The helical surface targeted here poses a mixed chemical problem. Leucines and other greasy side chains lie exposed, with a pair of aspartates at one edge and an arginine at another, so a binder has to cover nonpolar surface while accommodating charges of both signs. The surface belongs to a tail fiber assembly protein from Enterobacteriaceae, possibly just one domain of it, and the binder was a 123-residue nanobody.

Target sequence: VLITQPGDYPADTTTKQPATPWDTWNGEAWVTDTERQRAAELEVARQQRQQRVKQAMASVDLINLKLRAGRSLKPEETAKLNAVLDYIDELNALDISTAPEISWPEAPLALAG

Starting nanobody: QVQLVESGGGLAKPGGSLRLSCVATGTIKRIFLAGWYRQAPGKDRELVAEIDIFGETDYADSVKGRFTISRDDAKNAVYLQMSDLKSEDTAVYYCNIIATLLDDPLNRPYRYWGQGTRVTVSS

In silico complex, binder last:
Amino acid sequence: VLITQPGDYPADTTTKQPATPWDTWNGEAWVTDTERQRAAELEVARQQRQQRVKQAMASVDLINLKLRAGRSLKPEETAKLNAVLDYIDELNALDISTAPEISWPEAPLALAG
Amino acid sequence: QVQLVESGGGLAKPGGSLRLSCVATGTIKRIFLAGWYRQAPGKDRELVAEIDIFGETDYADSVKGRFTISRDDAKNAVYLQMSDLKSEDTAVYYCNIIATLLDDPLNRPYRYWGQGTRVTVSS
Repeated sequence: VLITQPGDYPADTTTKQPATPWDTWNGEAWVTDTERQRAAELEVARQQRQQRVKQAMASVDLINLKLRAGRSLKPEETAKLNAVLDYIDELNALDISTAPEISWPEAPLALAG
Repeated sequence: QVQLVESGGGLAKPGGSLRLSCVATGTIKRIFLAGWYRQAPGKDRELVAEIDIFGETDYADSVKGRFTISRDDAKNAVYLQMSDLKSEDTAVYYCNIIATLLDDPLNRPYRYWGQGTRVTVSS
């Protein structure tokens, strides 16, 4: 630490860096605001779920349009729609209280291909 | 066997409101698409509103801003909230769904129609 004048040392000067973005200085050490950390982790998990649902919905947009137009679905289209809907149901039922350690359901092959 | 039971029709004055309900009975697994159609005397049946499994809605131009469709999958129910009713809204209203059944191992979607509920808007 470079000292240029007497009294230039602030009382809360630290030689360590915060370990997490949620750390606050208490005068001696960085301490984690666990309530804020928890809320942030849950919000990230909610956004990750929402993104996965959105991608799954987009994968069946054309099938949904065929239904609205009154067209019959081919057996493979029906299977894809149901697999994607089962996946979305699984995502929405998932317990995200384990954030940030979440075991996300595997996306159906039809979504990937 | 699926039956659609409509209710909530009746007589209203211009500017009034009605709420139509449609409950599907039977062994429904999923409702892929739900909607309300109407048919006035001497006219073709027309789509009024529909809502898909993702909650996306589509409305006839003549009812936009006045009618709201919704669904409750836990009850297998579809609703049409009708506000600011006009005489040209007078028609028989039919519930329509495309759904799969719990006991169909092929998960084949079928289209079902309700019997209709009459809505009359008169001064």

All structures and outcomes here were computed, not measured, with changes in binding reflecting how a structure prediction model judged each interface. Residues are numbered sequentially along each chain, not by an antibody scheme. A script chose the replacements, and each design was compared with the best so far, called the working design.

## Tyrosine at position 30

R30Y left predicted affinity about the same. In the nanobody's CDR1 loop, Arg30 had formed salt bridges with the target's Asp86 and Asp89 and hydrogen-bonded to Asn82. Tyrosine hydrogen-bonded to both aspartates and kept contact with Leu85, while the binder's Lys29 picked up a salt bridge to Asp86. The exchanges apparently balanced, and the starting sequence remained the working design.

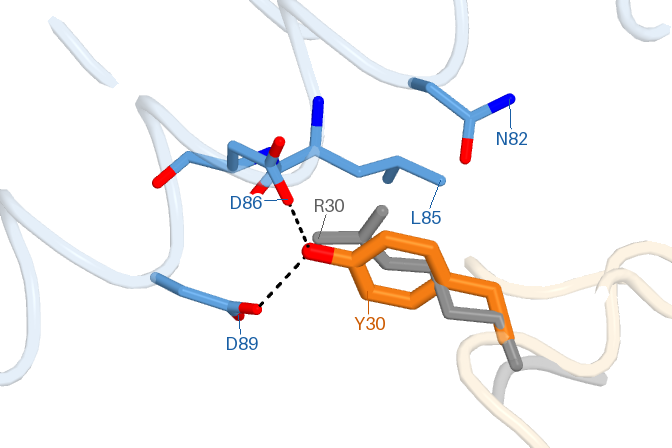
R30Y beside target Asn82, Leu85, Asp86 and Asp89, with the old side chain in gray, the new one in orange and target residues in blue. In every panel, a dashed line is a polar contact in that particular model; a bond that most other predictions lack is treated as absent in the text.

## A shorter acid in CDR2

E56D was predicted to be tolerated, with no gain. The backbone of the binder's Glu56 had hydrogen-bonded to target Arg68, whereas aspartate only grazed that residue. This bond seemed to count for little.

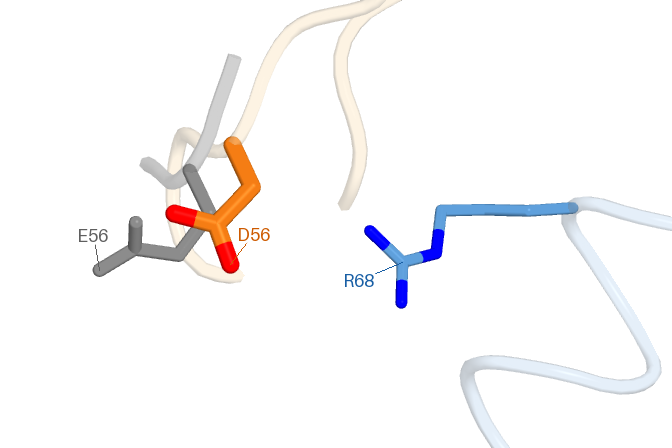
E56D near target Arg68.

## Two threonines and a lysine

R30T+E56T+N107K ranked lower. The model could not place this design reliably, so its contacts are unknown. Threonine lacks the charge and reach that binder Arg30 had offered the target's aspartates, but the other replacements may share the blame.

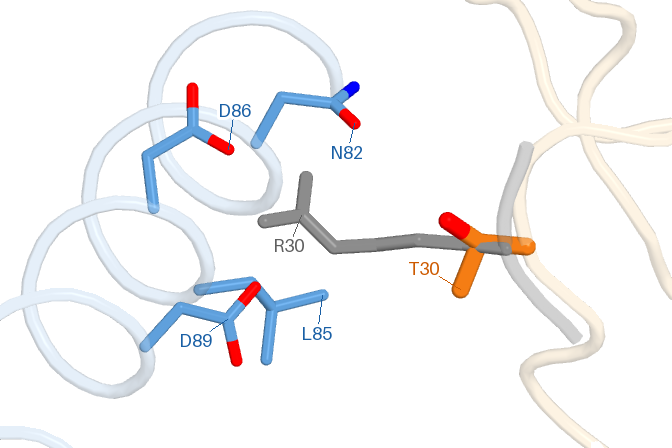
R30T with target Asn82, Leu85, Asp86 and Asp89.

## Lysine at position 30

R30K was predicted to diminish binding, and again the docking was uncertain. Lysine keeps the charge but lacks arginine's flat group of hydrogen-bond donors. Since neutral tyrosine had been tolerated, a broad, hydrogen-bonding side chain may matter more here than charge.

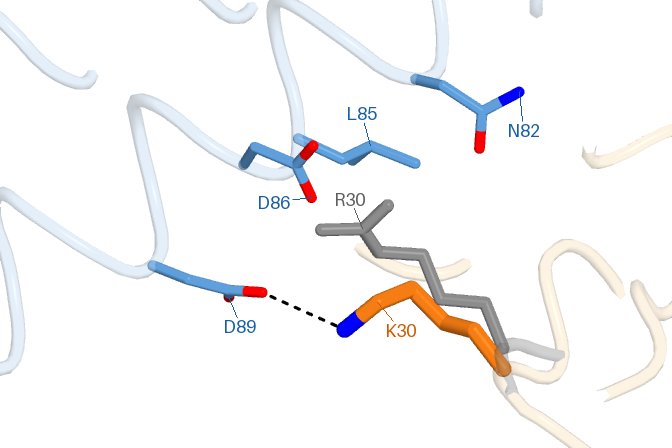
R30K with target Asn82, Leu85, Asp86 and Asp89.

## Exchanging nonpolar side chains

With L33Y+I53L+L106I, predicted affinity fell. The binder's Leu33 had rested against target Arg68 and its Ile53 against Leu85, while its Leu106 was peripheral. No dependable complex emerged to show which change mattered.

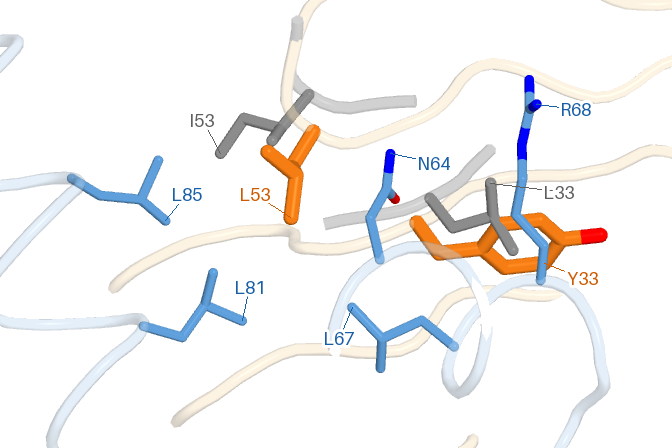
I53L and L33Y amid target Asn64, Leu67, Arg68, Leu81 and Leu85.

## Positions 53, 54 and 107

I53V+F54I+N107H ranked far higher and became the working design. The nanobody settled into a different position. In CDR2, its Val53 touched target Met57 as well as Leu85, and Ile54 gave up phenylalanine's contacts with Val60 and Leu85 to lie against the target's Val53, Met57 and Ile88. In CDR3, His107 hydrogen-bonded through its backbone to target Asn82, which asparagine had simply touched.

Nearby, binder Phe32 gained target Met57 and Asn64, and Lys29 took over from Arg30 in pairing with Asp86. Smaller branched side chains may have let the loops fit the nonpolar patch better, though no single replacement can be credited.

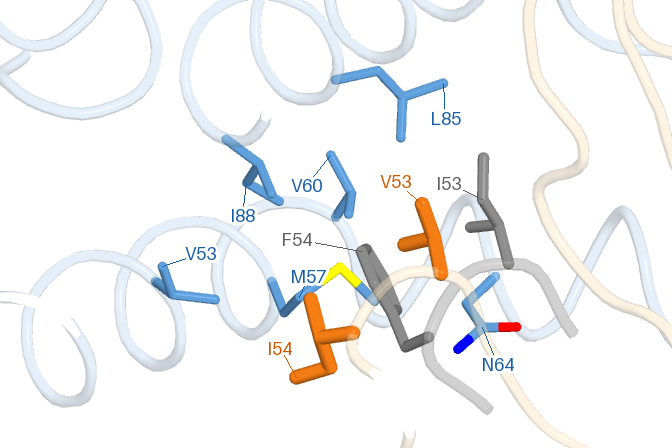
F54I and I53V against target Val53, Met57, Val60, Asn64, Leu85 and Ile88.

## Position 30 in a new setting

R30Y was predicted to boost binding and was carried forward into the working design. After the repositioning, binder Arg30 had been left with only target Asp89 as a partner. Tyrosine spread across Leu85, Asp86 and Asp89 and hydrogen-bonded to Asp86. A replacement that had earlier been neutral now helped, probably because arginine had less to lose.

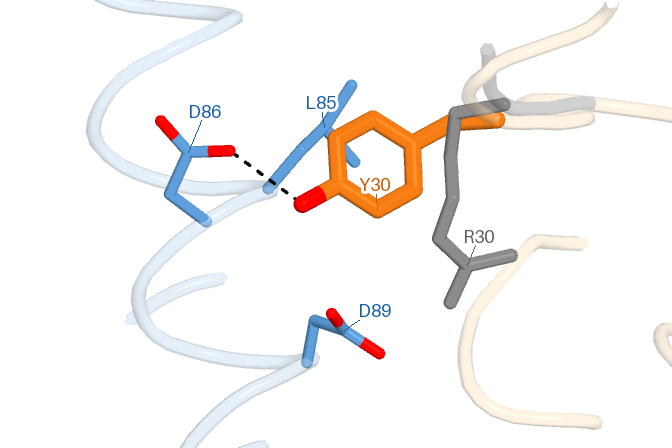
R30Y across target Leu85, Asp86 and Asp89.

## Positions 29, 32 and 111

K29R+F32M+R111S was predicted to be severely damaging. Binder Arg29 kept the salt bridge to target Asp86, but Met32 reached only Leu81 and Leu85, where phenylalanine had spanned Met57, Asn64, Leu67 and Leu81. Ser111 lost arginine's hydrogen bonds to the target backbone at Leu67 and Arg68. Either loss could have contributed.

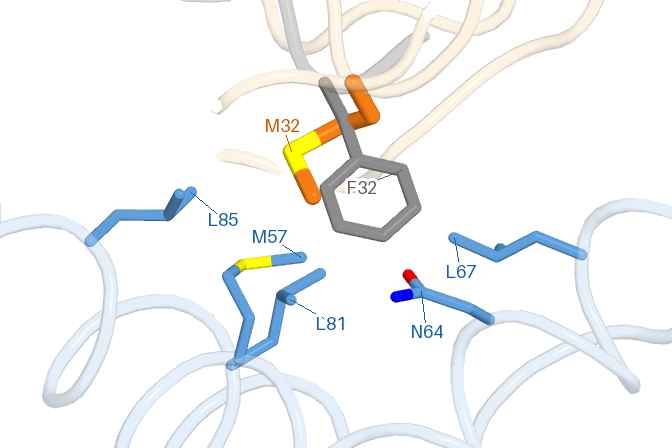
F32M among target Met57, Asn64, Leu67, Leu81 and Leu85.

## A threonine and two isomer swaps

L33T+I54L+L106I made the nanobody less likely to bind, by the model. Its Leu54 touched the same target residues as isoleucine, and position 106 stayed marginal. The shorter Thr33 no longer reached target Arg68, making it the likeliest cause, although this was not tested alone.

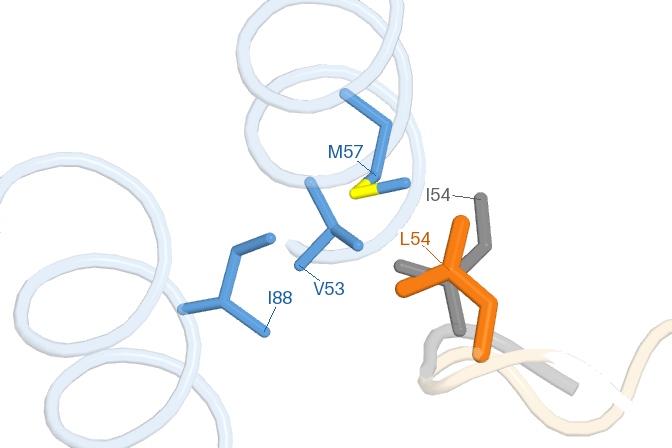
I54L beside target Val53, Met57 and Ile88.

## Two rings and a proline

Predicted affinity fell sharply with I54F+I98P+H107Y. The binder moved, and its restored Phe54 returned to target Val60 and Leu85, abandoning Val53 and Ile88. Pro98 lost isoleucine's contact with target Leu67, and Tyr107 left Asn82 for Leu67 and Leu73. Binder Phe32 also slipped off Met57 and Asn64, so much of the earlier rearrangement was undone.

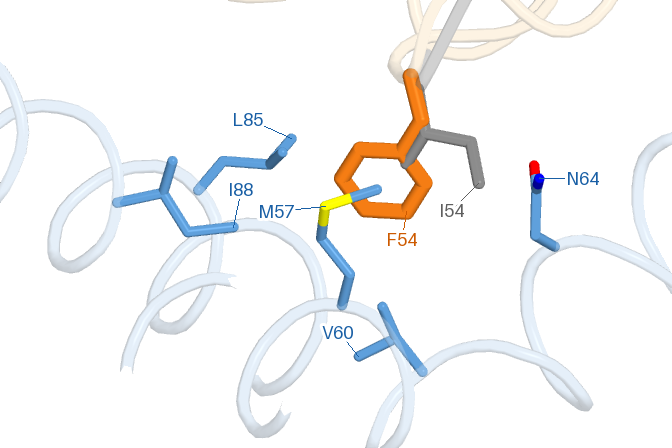
I54F with target Met57, Val60, Asn64, Leu85 and Ile88, the old binder overlaid on the new pose.

## Larger side chains in CDR1 and CDR2

K29R+F32W+D52F ranked far lower. Binder Arg29 again held target Asp86, but Trp32, despite its size, kept only Leu67 and Leu81 of phenylalanine's partners. Phe52 lay against target Asn64 and Arg68, leaving Met57, which aspartate had touched. The extra bulk may have fitted poorly at the center of the interface.

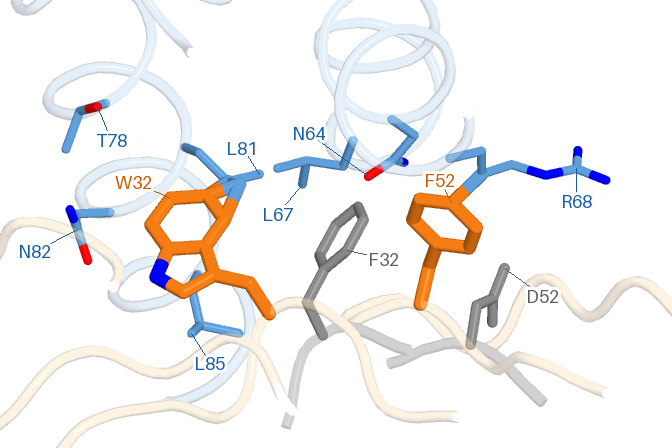
F32W and D52F among target Asn64, Leu67, Arg68, Leu81 and Leu85.

## Tryptophan in CDR3

R111W made no appreciable difference to predicted binding and was not kept. Tryptophan preserved the hydrogen bond to the backbone of target Leu67 and leaned against Arg68 instead of bonding to its backbone. A large hydrogen-bond donor seemed sufficient, even without a charge.

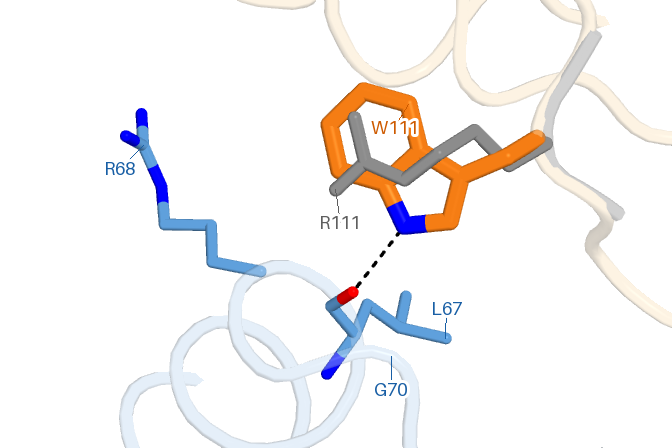
R111W near target Leu67, Arg68 and Gly70.

## Isoleucine at position 30

Y30I lowered predicted affinity. Isoleucine still touched target Leu85 but lost both aspartates, including the hydrogen bond to Asp86. This suggests that covering the leucine is only part of the job, and that the position also needs to reach the acidic edge.

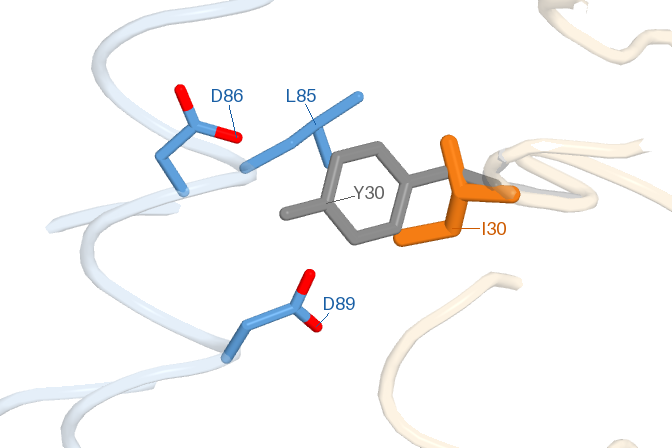
Y30I beside target Leu85, Asp86 and Asp89.

## Moving an acid between loops

E56L+L106V+P109E was predicted to weaken binding. The binder's Pro109 had nestled among target Leu67, Leu73 and Leu81. Glutamate kept Leu73 and added hydrogen bonds to its backbone and to Thr78, but left the other leucines. Binder Leu56 reached Arg68, while Val106 made no lasting contact.

The nanobody also shifted, breaking the salt bridge from its Glu50 to target Arg68 and pulling Phe32 off Met57 and Asn64. The new bonds apparently could not compensate.

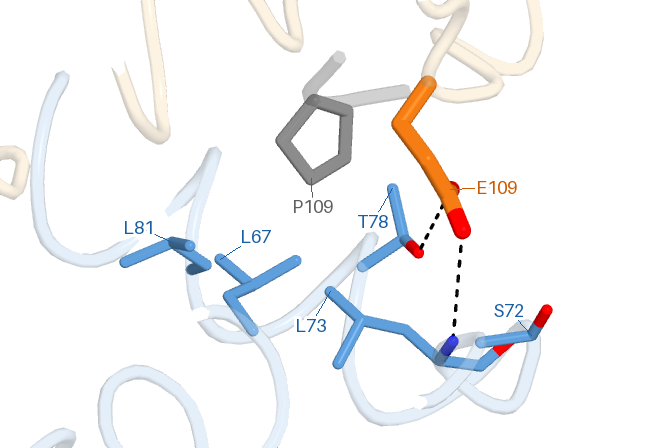
P109E with target Leu67, Ser72, Leu73, Thr78 and Leu81.

## Two tyrosines and a proline

F32Y+I54P+H107Y was much less likely to bind, by the model, which found no convincing placement for it. A hydroxyl at binder position 32 could be awkward among the target's leucines, and proline could distort CDR2, but both ideas are conjecture.

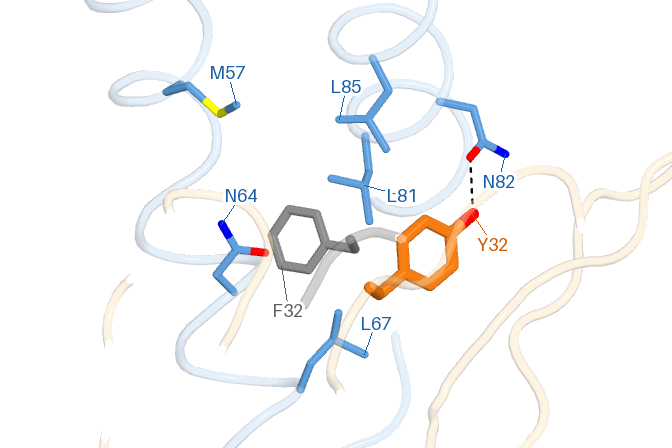
F32Y amid target Met57, Asn64, Leu67, Leu81, Asn82 and Leu85.

## Lysine at position 108

R108K ranked level with the working design, which stayed as it was. Both side chains at this CDR3 position merely brushed target Thr78, so there was probably little to gain or lose.

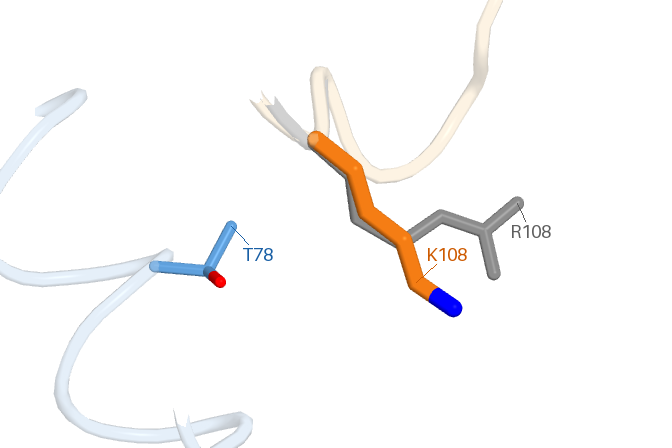
R108K near target Thr78.

## Polar replacements in CDR3

I98N+L106D+R111K was predicted to be damaging. Binder Asn98 scarcely reached target Leu67, which isoleucine had covered, and neither Asp106 nor Lys111 held a contact. The nanobody shifted, again losing its Glu50 salt bridge and the Phe32 contacts with target Met57 and Asn64. Loosening the hold around Leu67 may have unsettled the other loops.

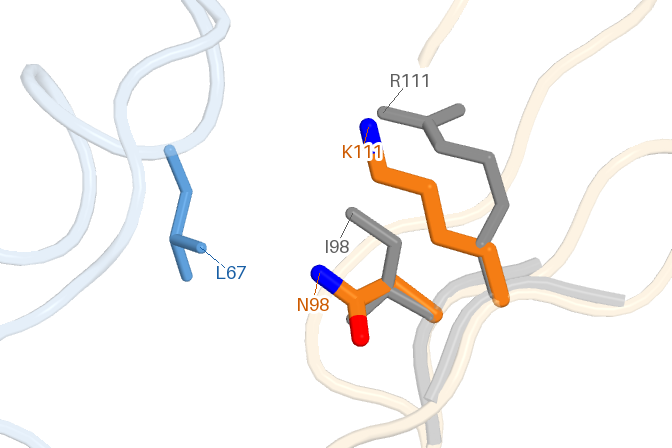
I98N and R111K around target Leu67, with the old binder superimposed on the new pose.

## Valine at position 99

With A99V, predicted affinity held steady, and the replacement was not adopted. Neither alanine nor valine at this CDR3 position engaged the target consistently.

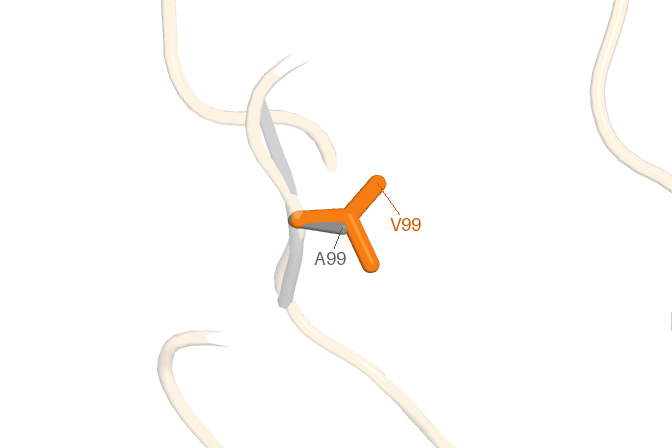
A99V, with no target residue close enough to be drawn.

## Positions 33, 52 and 54

L33Q+D52F+I54E was predicted to diminish binding greatly, and the model could not settle on a complex. Glutamate put a charge where the binder's Ile54 had met the target's nonpolar Val53, Met57 and Ile88. That is a plausible cost, but it cannot be separated from the other replacements.

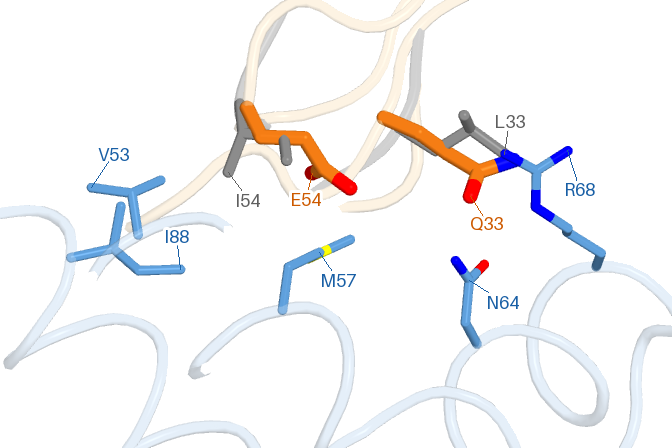
I54E and L33Q with target Val53, Met57, Asn64, Arg68 and Ile88, the variant laid onto the earlier design's pose.

## The resulting nanobody

The best design overall carried R30Y+I53V+F54I+N107H. It ranked far above the starting nanobody, and its interface was predicted with confidence.

Final sequence: QVQLVESGGGLAKPGGSLRLSCVATGTIKYIFLAGWYRQAPGKDRELVAEIDVIGETDYADSVKGRFTISRDDAKNAVYLQMSDLKSEDTAVYYCNIIATLLDDPLHRPYRYWGQGTRVTVSS

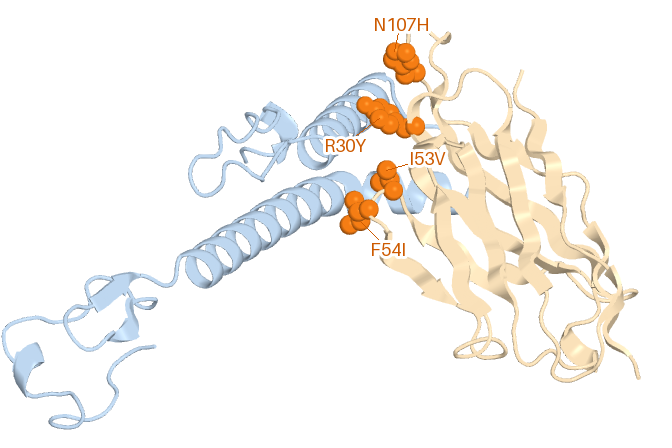
The whole final complex, with the target in pale blue, the binder in pale orange and side chains that differ from the start as orange spheres.

## What this target wants

The predictions favor nonpolar side chains of well-matched size over the target's hydrophobic patch. Binder Phe32 spanned Met57, Asn64, Leu67 and Leu81, and the compact, branched Val53 and Ile54 covered the area around Met57, Leu85 and Ile88. From CDR3, Ile98 and Pro109 closed in on target Leu67. Most of these preferences rest on combined replacements, so they describe a set better than any one residue.

At the acidic edge, the model favors tyrosine at binder position 30, covering target Leu85 while hydrogen-bonding to Asp86, with Lys29 supplying a salt bridge. At the basic edge, the best design met target Arg68 with Leu33 and Glu50. Its His107 backbone bonded to target Asn82, and either arginine or tryptophan at binder position 111 could bond to the backbone of Leu67.

The predictions argue against lysine or isoleucine at binder position 30 and, less directly, against replacing Phe32 or Leu33, adding bulk at 52 or 54, or putting polar groups at 54, 98 or 109. Conservative changes at positions 56, 99 and 108 offered no predicted gain.